# Fitting a Minibinder to a RelE/ParE Family Toxin

A phenylalanine sits on a strand near the start of the target chain, offering an aromatic surface in a protein rich in charged residues. The target is a type II toxin-antitoxin system RelE/ParE family toxin from a Candidatus Woesearchaeota archaeon.

Target sequence: MYAVFRTEKFDKELIKQFSKEEQRRVENFEKKQLAENPHVGDPLGHMFFREKKVGGKRVYFLIYDDVRAVLMVAVSDKKAQQETIDEIKGRLEDYHEIVKESIKQHGEYGHP

Starting binder, 66 residues: MSESEEIRERIRALKARIRELRKRIGANPDGIFPYDPDGEDSAAFELRQAHAEVERLERKLAELER

In silico complex, binder last:
């Protein structure tokens, strides 16, 4: 199982931009797909950096096989897609280190 | 107490609750936290609701003080 993390920004923007039904679809995607096998969605230049379309909007996530974690990092509409991708690409190492630190703070999630 | 003062007190209480909830979910300084979608009664769910209520109340307060 993969541990699923969210940034606070992802969580707030999901509530703001997505309908309740779309929010439910994202939650189901996290628990039914990403936690089990996160190697899904469309790669965005890196195999660990993926997007998933939900109701004409997109959620972006990073897959960290080394620590068995997924980070839900951003959302966007179609208009902001490229800008959002570029912003995430500028912070890839930062996100990886932050997730590794979060794993240390919370210990092991799920059974090894 | 005026309606505005009641709203400010409510916002203050919610912000204090938000700080407590962030500690319980183990949010790190960079704003990343573990998310368990099956935990609808989880601290993370309550945090989302508290943030939404603060935003609603801040908008109402702005209307009252216009």
């Amino acid at each position: 199982m993969y541990a699923v993390f969210r940034t606070e920004k992802f969580d707030k923007e999901l509530i703001k931009q997505f309908s309740k039904e779309e929010q439910r679809r994202v939650e189901n995607f996290e628990k039914k797909q990403l936690a089990e096998n996160p190697h899904v969605g469309d790669p965005l230049g890196h195999m660990f950096f993926r997007e998933k379309k939900v109701g004409g909007k997109r959620v972006y996530f990073l897959i960290y096989d080394d620590v068995r974690a997924v980070l839900m990092v951003a959302v966007s509409d179609k208009k902001a897609q490229q800008e959002t991708i570029d912003e995430i690409k500028g912070r890839l190492e930062d996100y990886h280190e932050i997730v590794k630190e979060s794993i240390k703070q919370h210990g092991e999630y799920g059974h090894p | 107490m005026s309606e505005s003062e009641e709203i400010r007190e409510r916002i203050r209480a919610l912000k204090a609750r938000i700080r407590e909830l962030r500690k319980r979910i183990g949010a790190n300084p960079d704003g990343i936290f573990p998310y368990d979608p099956d935990g609808e009664d989880s601290a993370a769910f309550e945090l989302r609701q508290a943030h939404a209520e603060v935003e609603r109340l801040e908008r109402k307060l702005a209307e009252l003080e216009r």

Every structure and every effect on binding below is a computer prediction, not a measurement. Each mutant is made from the best design so far, the incumbent, and replaces it only by ranking higher. Mutations are always in the binder.

## Mutant 1

Binder Glu55 lies in the second helix. Its contacts are unknown, because the starting design cannot be placed reliably on the target. Say we introduce E55Y: gain, loss, or no real change in predicted binding?

Result: Loss. This mutant's placement is also uncertain, so no contact explains the decline.

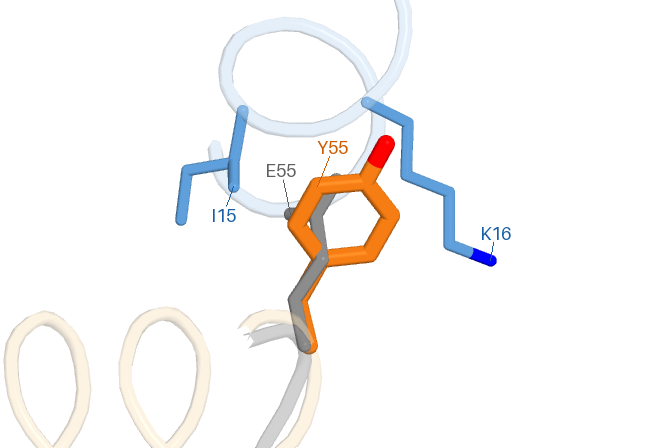
E55Y near target Ile15 and Lys16, with the old binder laid onto the new pose (old side chain gray, new one orange, target residues blue). The close-ups each come from a single predicted structure, whose polar contacts are dashed; the discussion ignores those that don't recur across predictions.

## Mutant 2

Binder Ala27 and Pro37 are loop residues with no established contacts. Where does A27M+P37L land relative to the incumbent?

Result: Above it in predicted binding, and both mutations are carried forward. The binder now has a defined position, with Met27 against target Glu8 and Leu37 against target Val4, Glu30 and Lys31. Larger nonpolar side chains can cover the carbon stems of charged residues, and either mutation may be responsible.

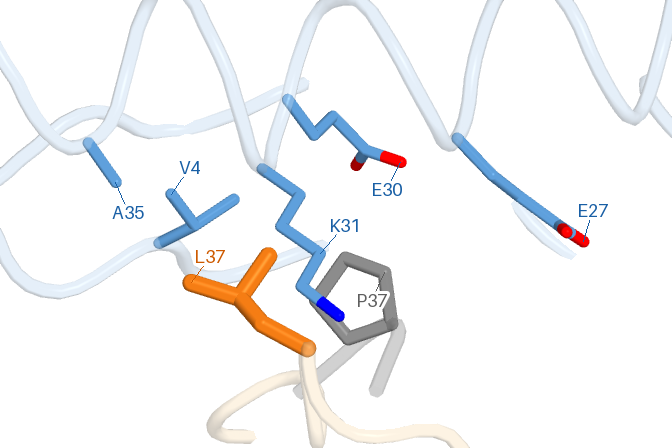
P37L with target Val4, Glu27, Glu30, Lys31 and Ala35.

## Mutant 3

Ile32, on the binder's strand, nestles among target Phe5, Thr7, Leu71, Tyr95 and Ile98. Binder loop residue Asp38 grazes target Lys31. Is there any binding penalty from I32A+D38N?

Result: Yes, a large predicted penalty, and the binder's placement becomes uncertain. Alanine probably leaves a mostly hydrophobic pocket underfilled, although D38N may contribute.

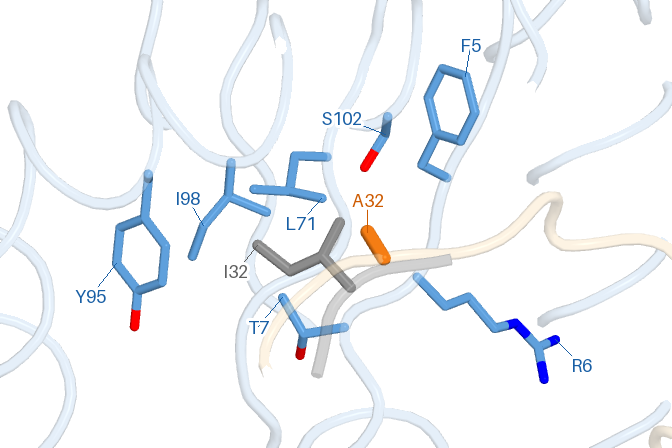
I32A among target Phe5, Thr7, Leu71, Tyr95 and Ile98.

## Mutant 4

In the binder's loops, Asp30 rests on target Ile98, while Tyr35 shares a backbone hydrogen bond with target Val4 and touches target Val4, Arg6 and Glu30. Will the target be bound less tightly after D30M+Y35L?

Result: Yes, less tightly in the prediction, with no reliable binding position. Leucine may be a poor substitute for the broad tyrosine ring, or the loop may need its aspartate.

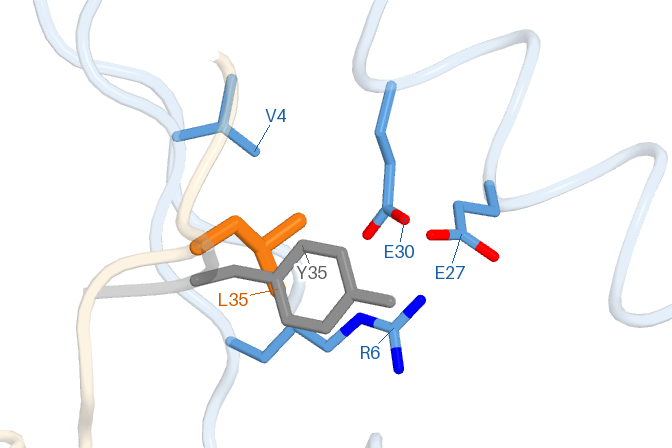
Y35L with target Val4, Arg6, Glu27 and Glu30.

## Mutant 5

Arg22, in the binder's first helix, forms a salt bridge with target Glu8. Binder strand residue Phe33 pairs its backbone with target Arg6 and touches target Arg6, Thr7 and Asp11. Does R22E+F33Y disrupt association?

Result: Yes, predicted association weakens and the pose becomes unclear. Charge repulsion between binder Glu22 and target Glu8 is a plausible cause, but the pair cannot separate that from F33Y.

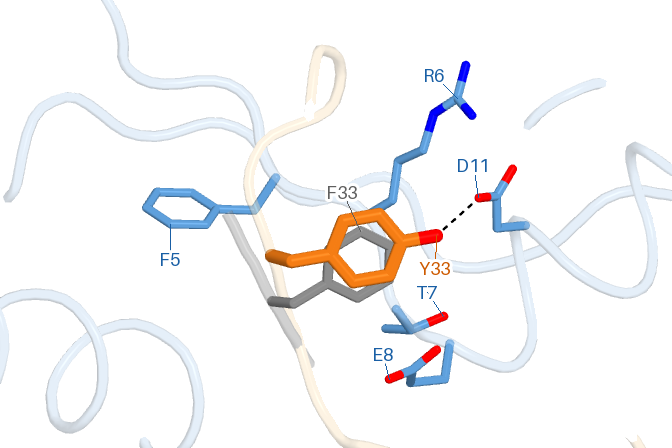
F33Y beside target Arg6, Thr7, Glu8 and Asp11.

## Mutant 6

Binder Phe33 lies along target Arg6, Thr7 and Asp11, and binder Leu37 meets target Val4, Glu30 and Lys31. Would passing over F33Y+L37P mean missing a better binder?

Result: No, predicted binding declines and no dependable pose remains. Restoring proline may remove leucine's contacts and constrain the loop, though F33Y is again not isolated.

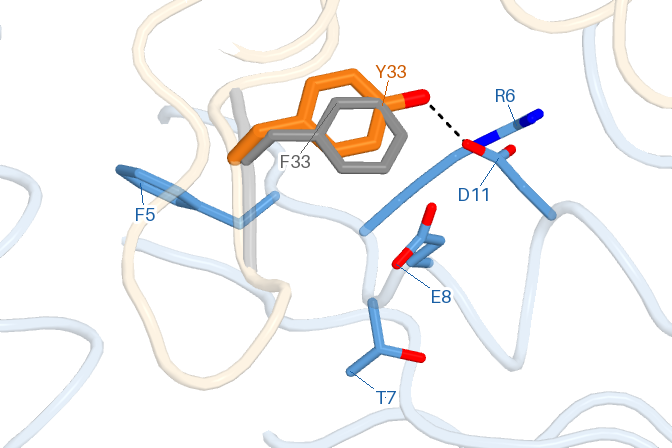
F33Y with target Phe5, Arg6, Thr7, Glu8 and Asp11.

## Mutant 7

Binder Tyr35 lies against target Val4, Arg6 and Glu30, and binder Asp38 just reaches target Lys31. Say we introduce Y35F+D38Q: gain, loss, or no real change?

Result: A large predicted loss, leaving the binder's position unresolved. The mutations remove a hydroxyl and a negative charge. Either might support the loop's shape, but the contacts do not explain so large a drop.

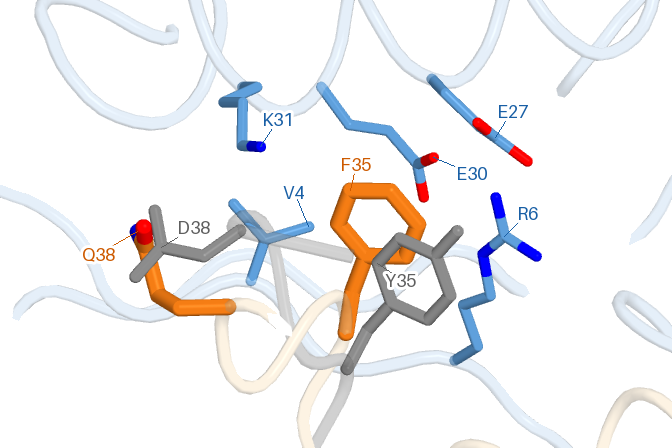
Y35F+D38Q with target Val4, Arg6, Glu27, Glu30 and Lys31.

## Mutant 8

On the binder's strand, Phe33 contacts target Arg6, Thr7 and Asp11, while Pro34 leans on target Phe5. Where does F33Y+P34R land relative to the incumbent?

Result: Above it in predicted binding, and both mutations stay. Binder Tyr33 keeps the backbone pairing and adds a hydrogen bond to target Asp11, while losing contact with target Thr7. Binder Arg34 touches target Ala3 and Phe5, and binder Arg48 now meets target Asp11. The new hydroxyl plausibly helps, as might removing proline from a strand.

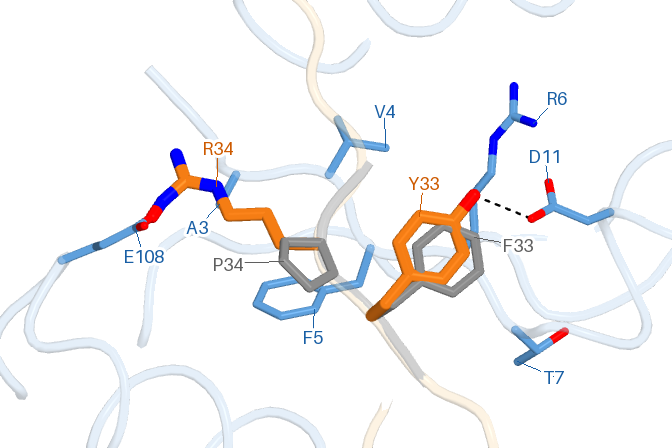
F33Y+P34R with target Ala3, Phe5, Arg6, Thr7 and Asp11.

## Mutant 9

Binder Tyr33 contacts target Arg6 and hydrogen-bonds to target Asp11. Is there any binding penalty from Y33F alone?

Result: Yes, a penalty is predicted. Phenylalanine keeps the backbone pairing and packing but loses the bond to target Asp11. New bonds from binder Tyr35 to target Glu27 and from binder Arg48 to target Asp11 do not compensate. The hydroxyl therefore appears useful, at least beside binder Arg34, which shifts suspicion in mutants 5 and 6 toward R22E and L37P.

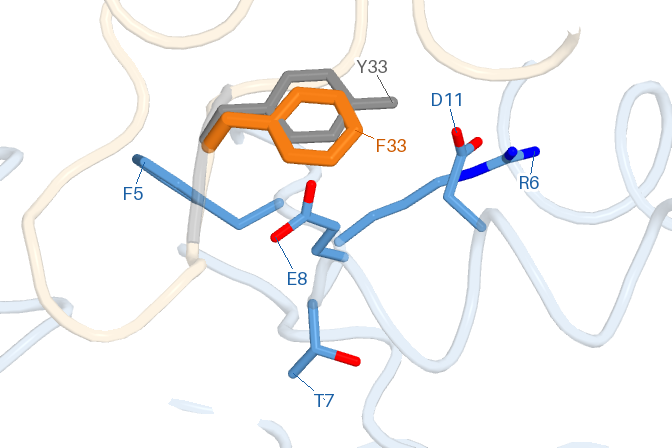
Y33F beside target Arg6, Thr7 and Asp11.

## Mutant 10

Ile25, in the binder's first helix, has no lasting target contact. Binder Glu55 now forms a salt bridge with target Lys16. Will the target be bound less tightly after I25V+E55Y?

Result: No, it is predicted to be bound more tightly, and both mutations are kept. Binder Val25 stays off the target, while Tyr55 lies against target Lys16 without the salt bridge. Binder Ala52 replaces binder Arg48 against target Ile15, and binder Tyr35 hydrogen-bonds to target Glu27. E55Y alone hurt the starting design, so either the ring helps only in an established pose or I25V supplies the gain.

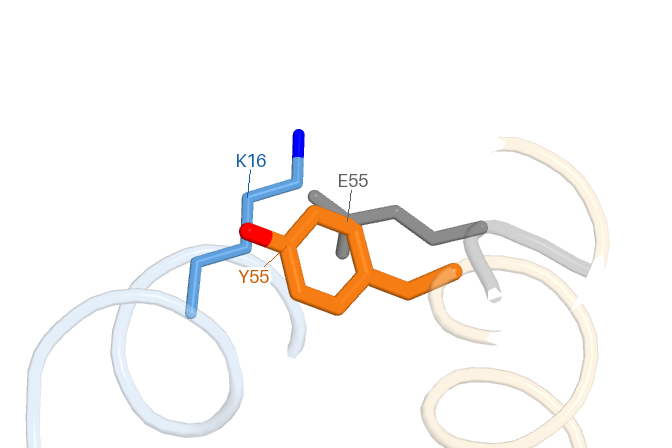
E55Y beside target Lys16.

## Mutant 11

Neither binder Arg17, in the first helix, nor binder Asp36, in a loop, consistently touches the target. Does R17E+D36E disrupt association?

Result: No, predicted association is about the same, and the incumbent stays. Neither glutamate engages the target, which probably explains the tolerance. Binder Tyr55 gains contact with target Ile15, while binder Arg34 loses target Ala3.

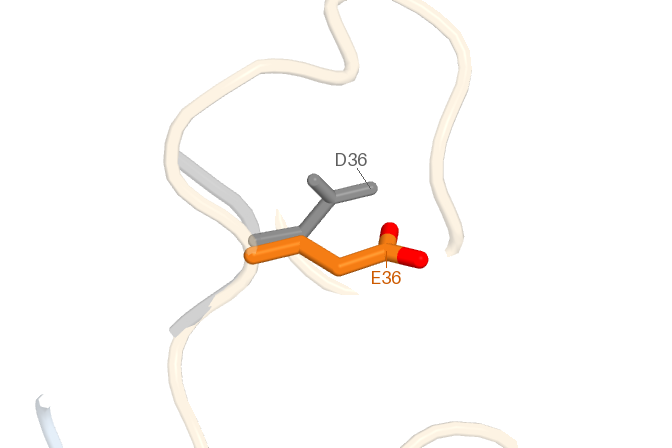
D36E, with no target residue close enough to draw.

## Mutant 12

Ala44 sits in the binder's second helix without a persistent target contact. Would passing over A44G mean missing a better binder?

Result: Yes, it is predicted to bind better and becomes the incumbent. Gly44 has no persistent contact either, but binder Asp30 gains a salt bridge with target Arg91, and binder Tyr55 reaches target Ile15. Binder Arg34 leaves target Ala3, and binder Tyr35 loses its bond to target Glu27. Glycine usually destabilizes helices, but here it may let the binder settle differently.

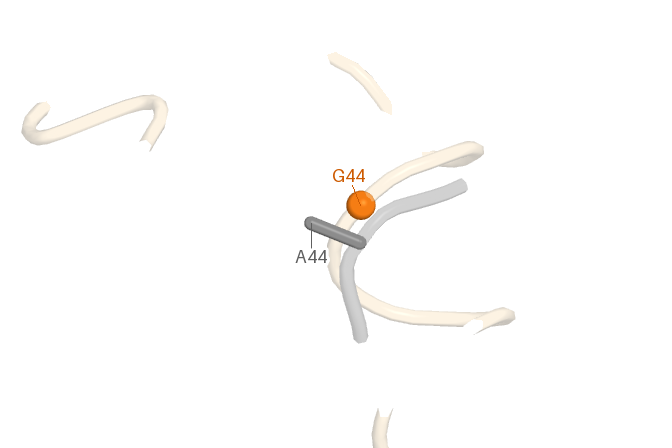
A44G, with no target residue in drawing range.

## Mutant 13

Binder Lys15, in the first helix, has no regular target partner, and binder loop residue Asn28 brushes target Ile98 and Ser102. Say we introduce K15E+N28T: gain, loss, or no real change?

Result: No real change in predicted binding, so neither is kept. Binder Thr28 sits more fully against target Ile98 and binder Leu37 reaches target Ala35, while binder Glu15 remains unengaged. The added contacts seem to count for little.

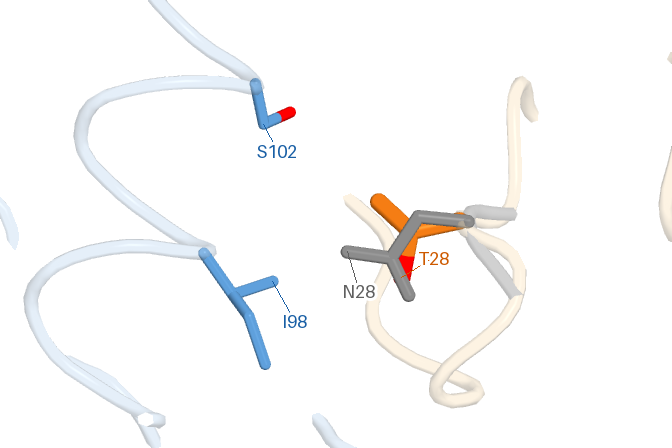
N28T with target Ile98 and Ser102.

## Mutant 14

Binder Arg22 holds its salt bridge with target Glu8, and binder Leu37 covers target Val4, Glu30 and Lys31. Where does R22T+L37V land relative to the incumbent?

Result: Below it in predicted binding. Binder Thr22 only skims target Glu8, binder His51 loses its packing there, and binder Val37 makes no lasting contact. New contacts from binder Tyr35 to target Lys31 and from binder Asp36 to target Ala3 and Val4 do not compensate. Either replacement, or both, may be too short, and threonine also lacks the charge.

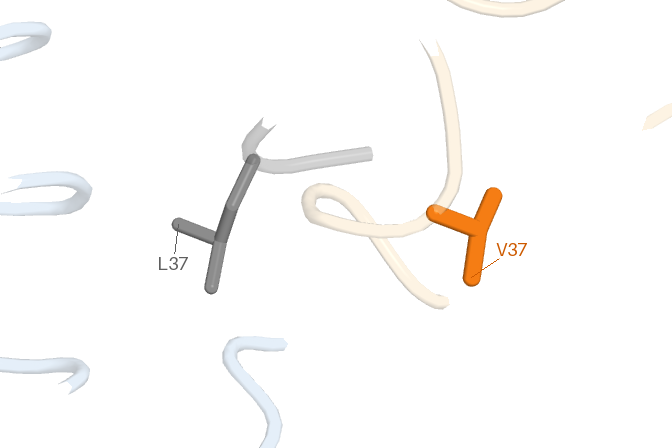
L37V, with the old binder laid onto the new pose and no target residue close enough to draw.

## Mutant 15

Arg66 ends the binder chain and has no stable target contact. Is there any binding penalty from R66Q?

Result: None is predicted, and no bonus either, so the incumbent stays. Glutamine also remains free of the target, suggesting that this charge matters little.

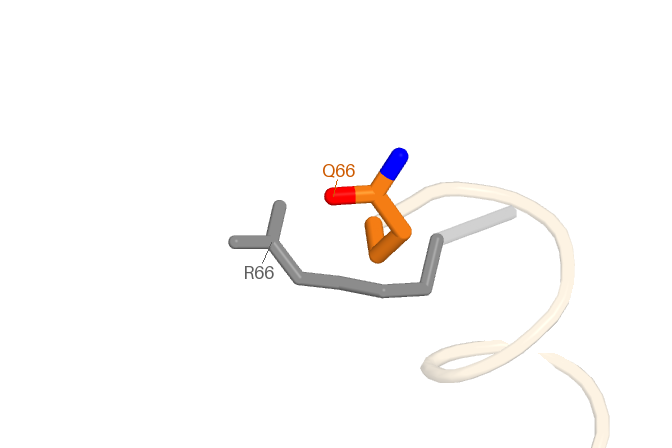
R66Q, with no target residue near enough to show.

## Mutant 16

Binder Asn28 lightly contacts target Ile98 and Ser102, while binder Arg66 lies outside the interface. Will the target be bound less tightly after N28T+R66Q?

Result: No, about equally tightly in the prediction, and neither is kept. Binder Thr28 again settles against target Ile98. Since R66Q alone is neutral, N28T appears neutral too.

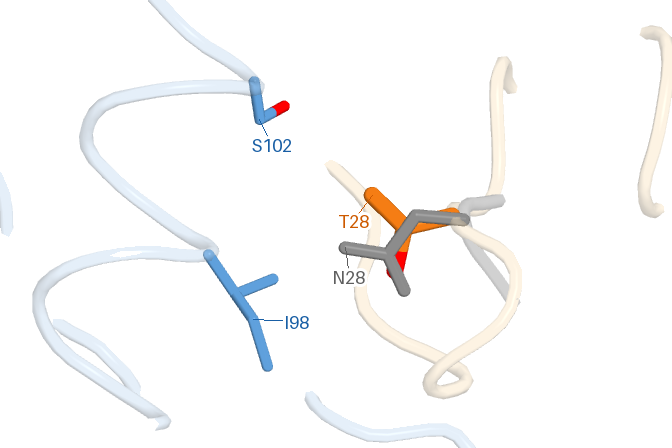
N28T beside target Ile98 and Ser102.

## Mutant 17

Binder Glu9, in the first helix, and binder Arg66 both lack sustained target contacts. Does E9A+R66Q disrupt association?

Result: No, predicted association is essentially unaffected, and the incumbent stays. Both replacements remain outside the interface, the likely reason.

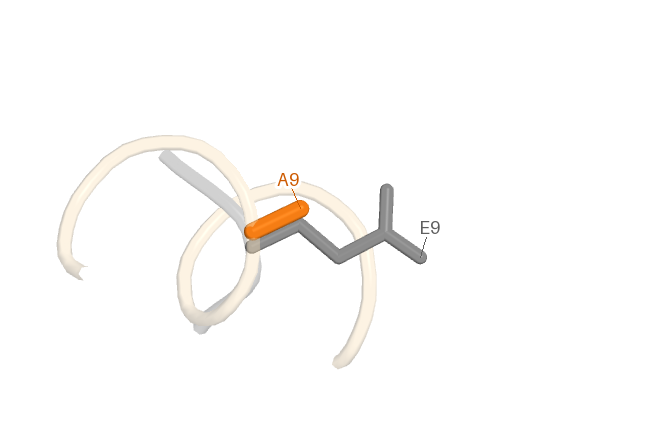
E9A, with no target residue close enough to draw.

## The best design

Mutant 12 is the overall best. It carries I25V+A27M+F33Y+P34R+P37L+A44G+E55Y, ranks far above the start in predicted binding, and has a confidently modelled interface.

Final sequence: MSESEEIRERIRALKARIRELRKRVGMNPDGIYRYDLDGEDSAGFELRQAHAEVYRLERKLAELER

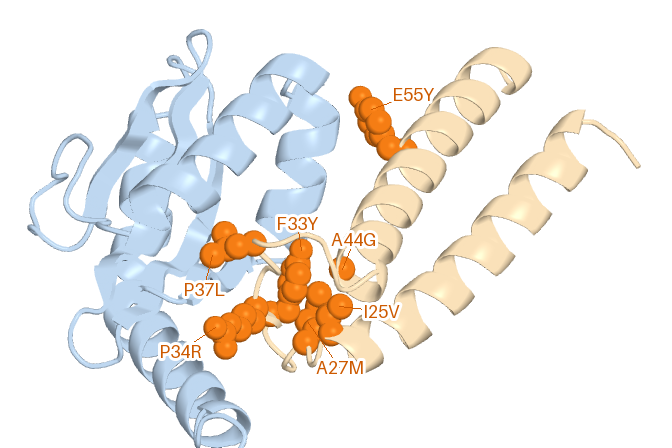
The whole final complex, with the target pale blue, the binder pale orange, and side chains that differ from the start as orange spheres.

## What this target wants

The predictions favor a binder segment that pairs with the target's strand, through backbone hydrogen bonds from binder Gly31, Tyr33 and Tyr35 to target Glu8, Arg6 and Val4, respectively. Along it, they favor a bulky hydrophobic side chain at binder position 32 for the pocket around target Phe5, and tyrosine at 33 to bond with target Asp11. Tyrosine at 35 and leucine at 37 cover target Val4 and Glu30. Of these preferences, only the hydroxyl at 33 is tested alone.

Around that core, the favored design matches charges: binder Arg22 with target Glu8, and binder Asp30 with target Arg91. Binder Met27 and His51 also meet target Glu8, binder Arg34 rests on target Phe5, and binder Ala52 and Tyr55 cover the patch at target Ile15 and Lys16. Glycine at binder position 44 helps, apparently indirectly.

The predictions disfavor mutants that shrink binder Ile32, replace Arg22 or Leu37, or alter Tyr35 or Asp38, although each warning comes from paired mutations. They show little to gain from the substitutions tried at binder positions 9, 15, 17, 28, 36 and 66.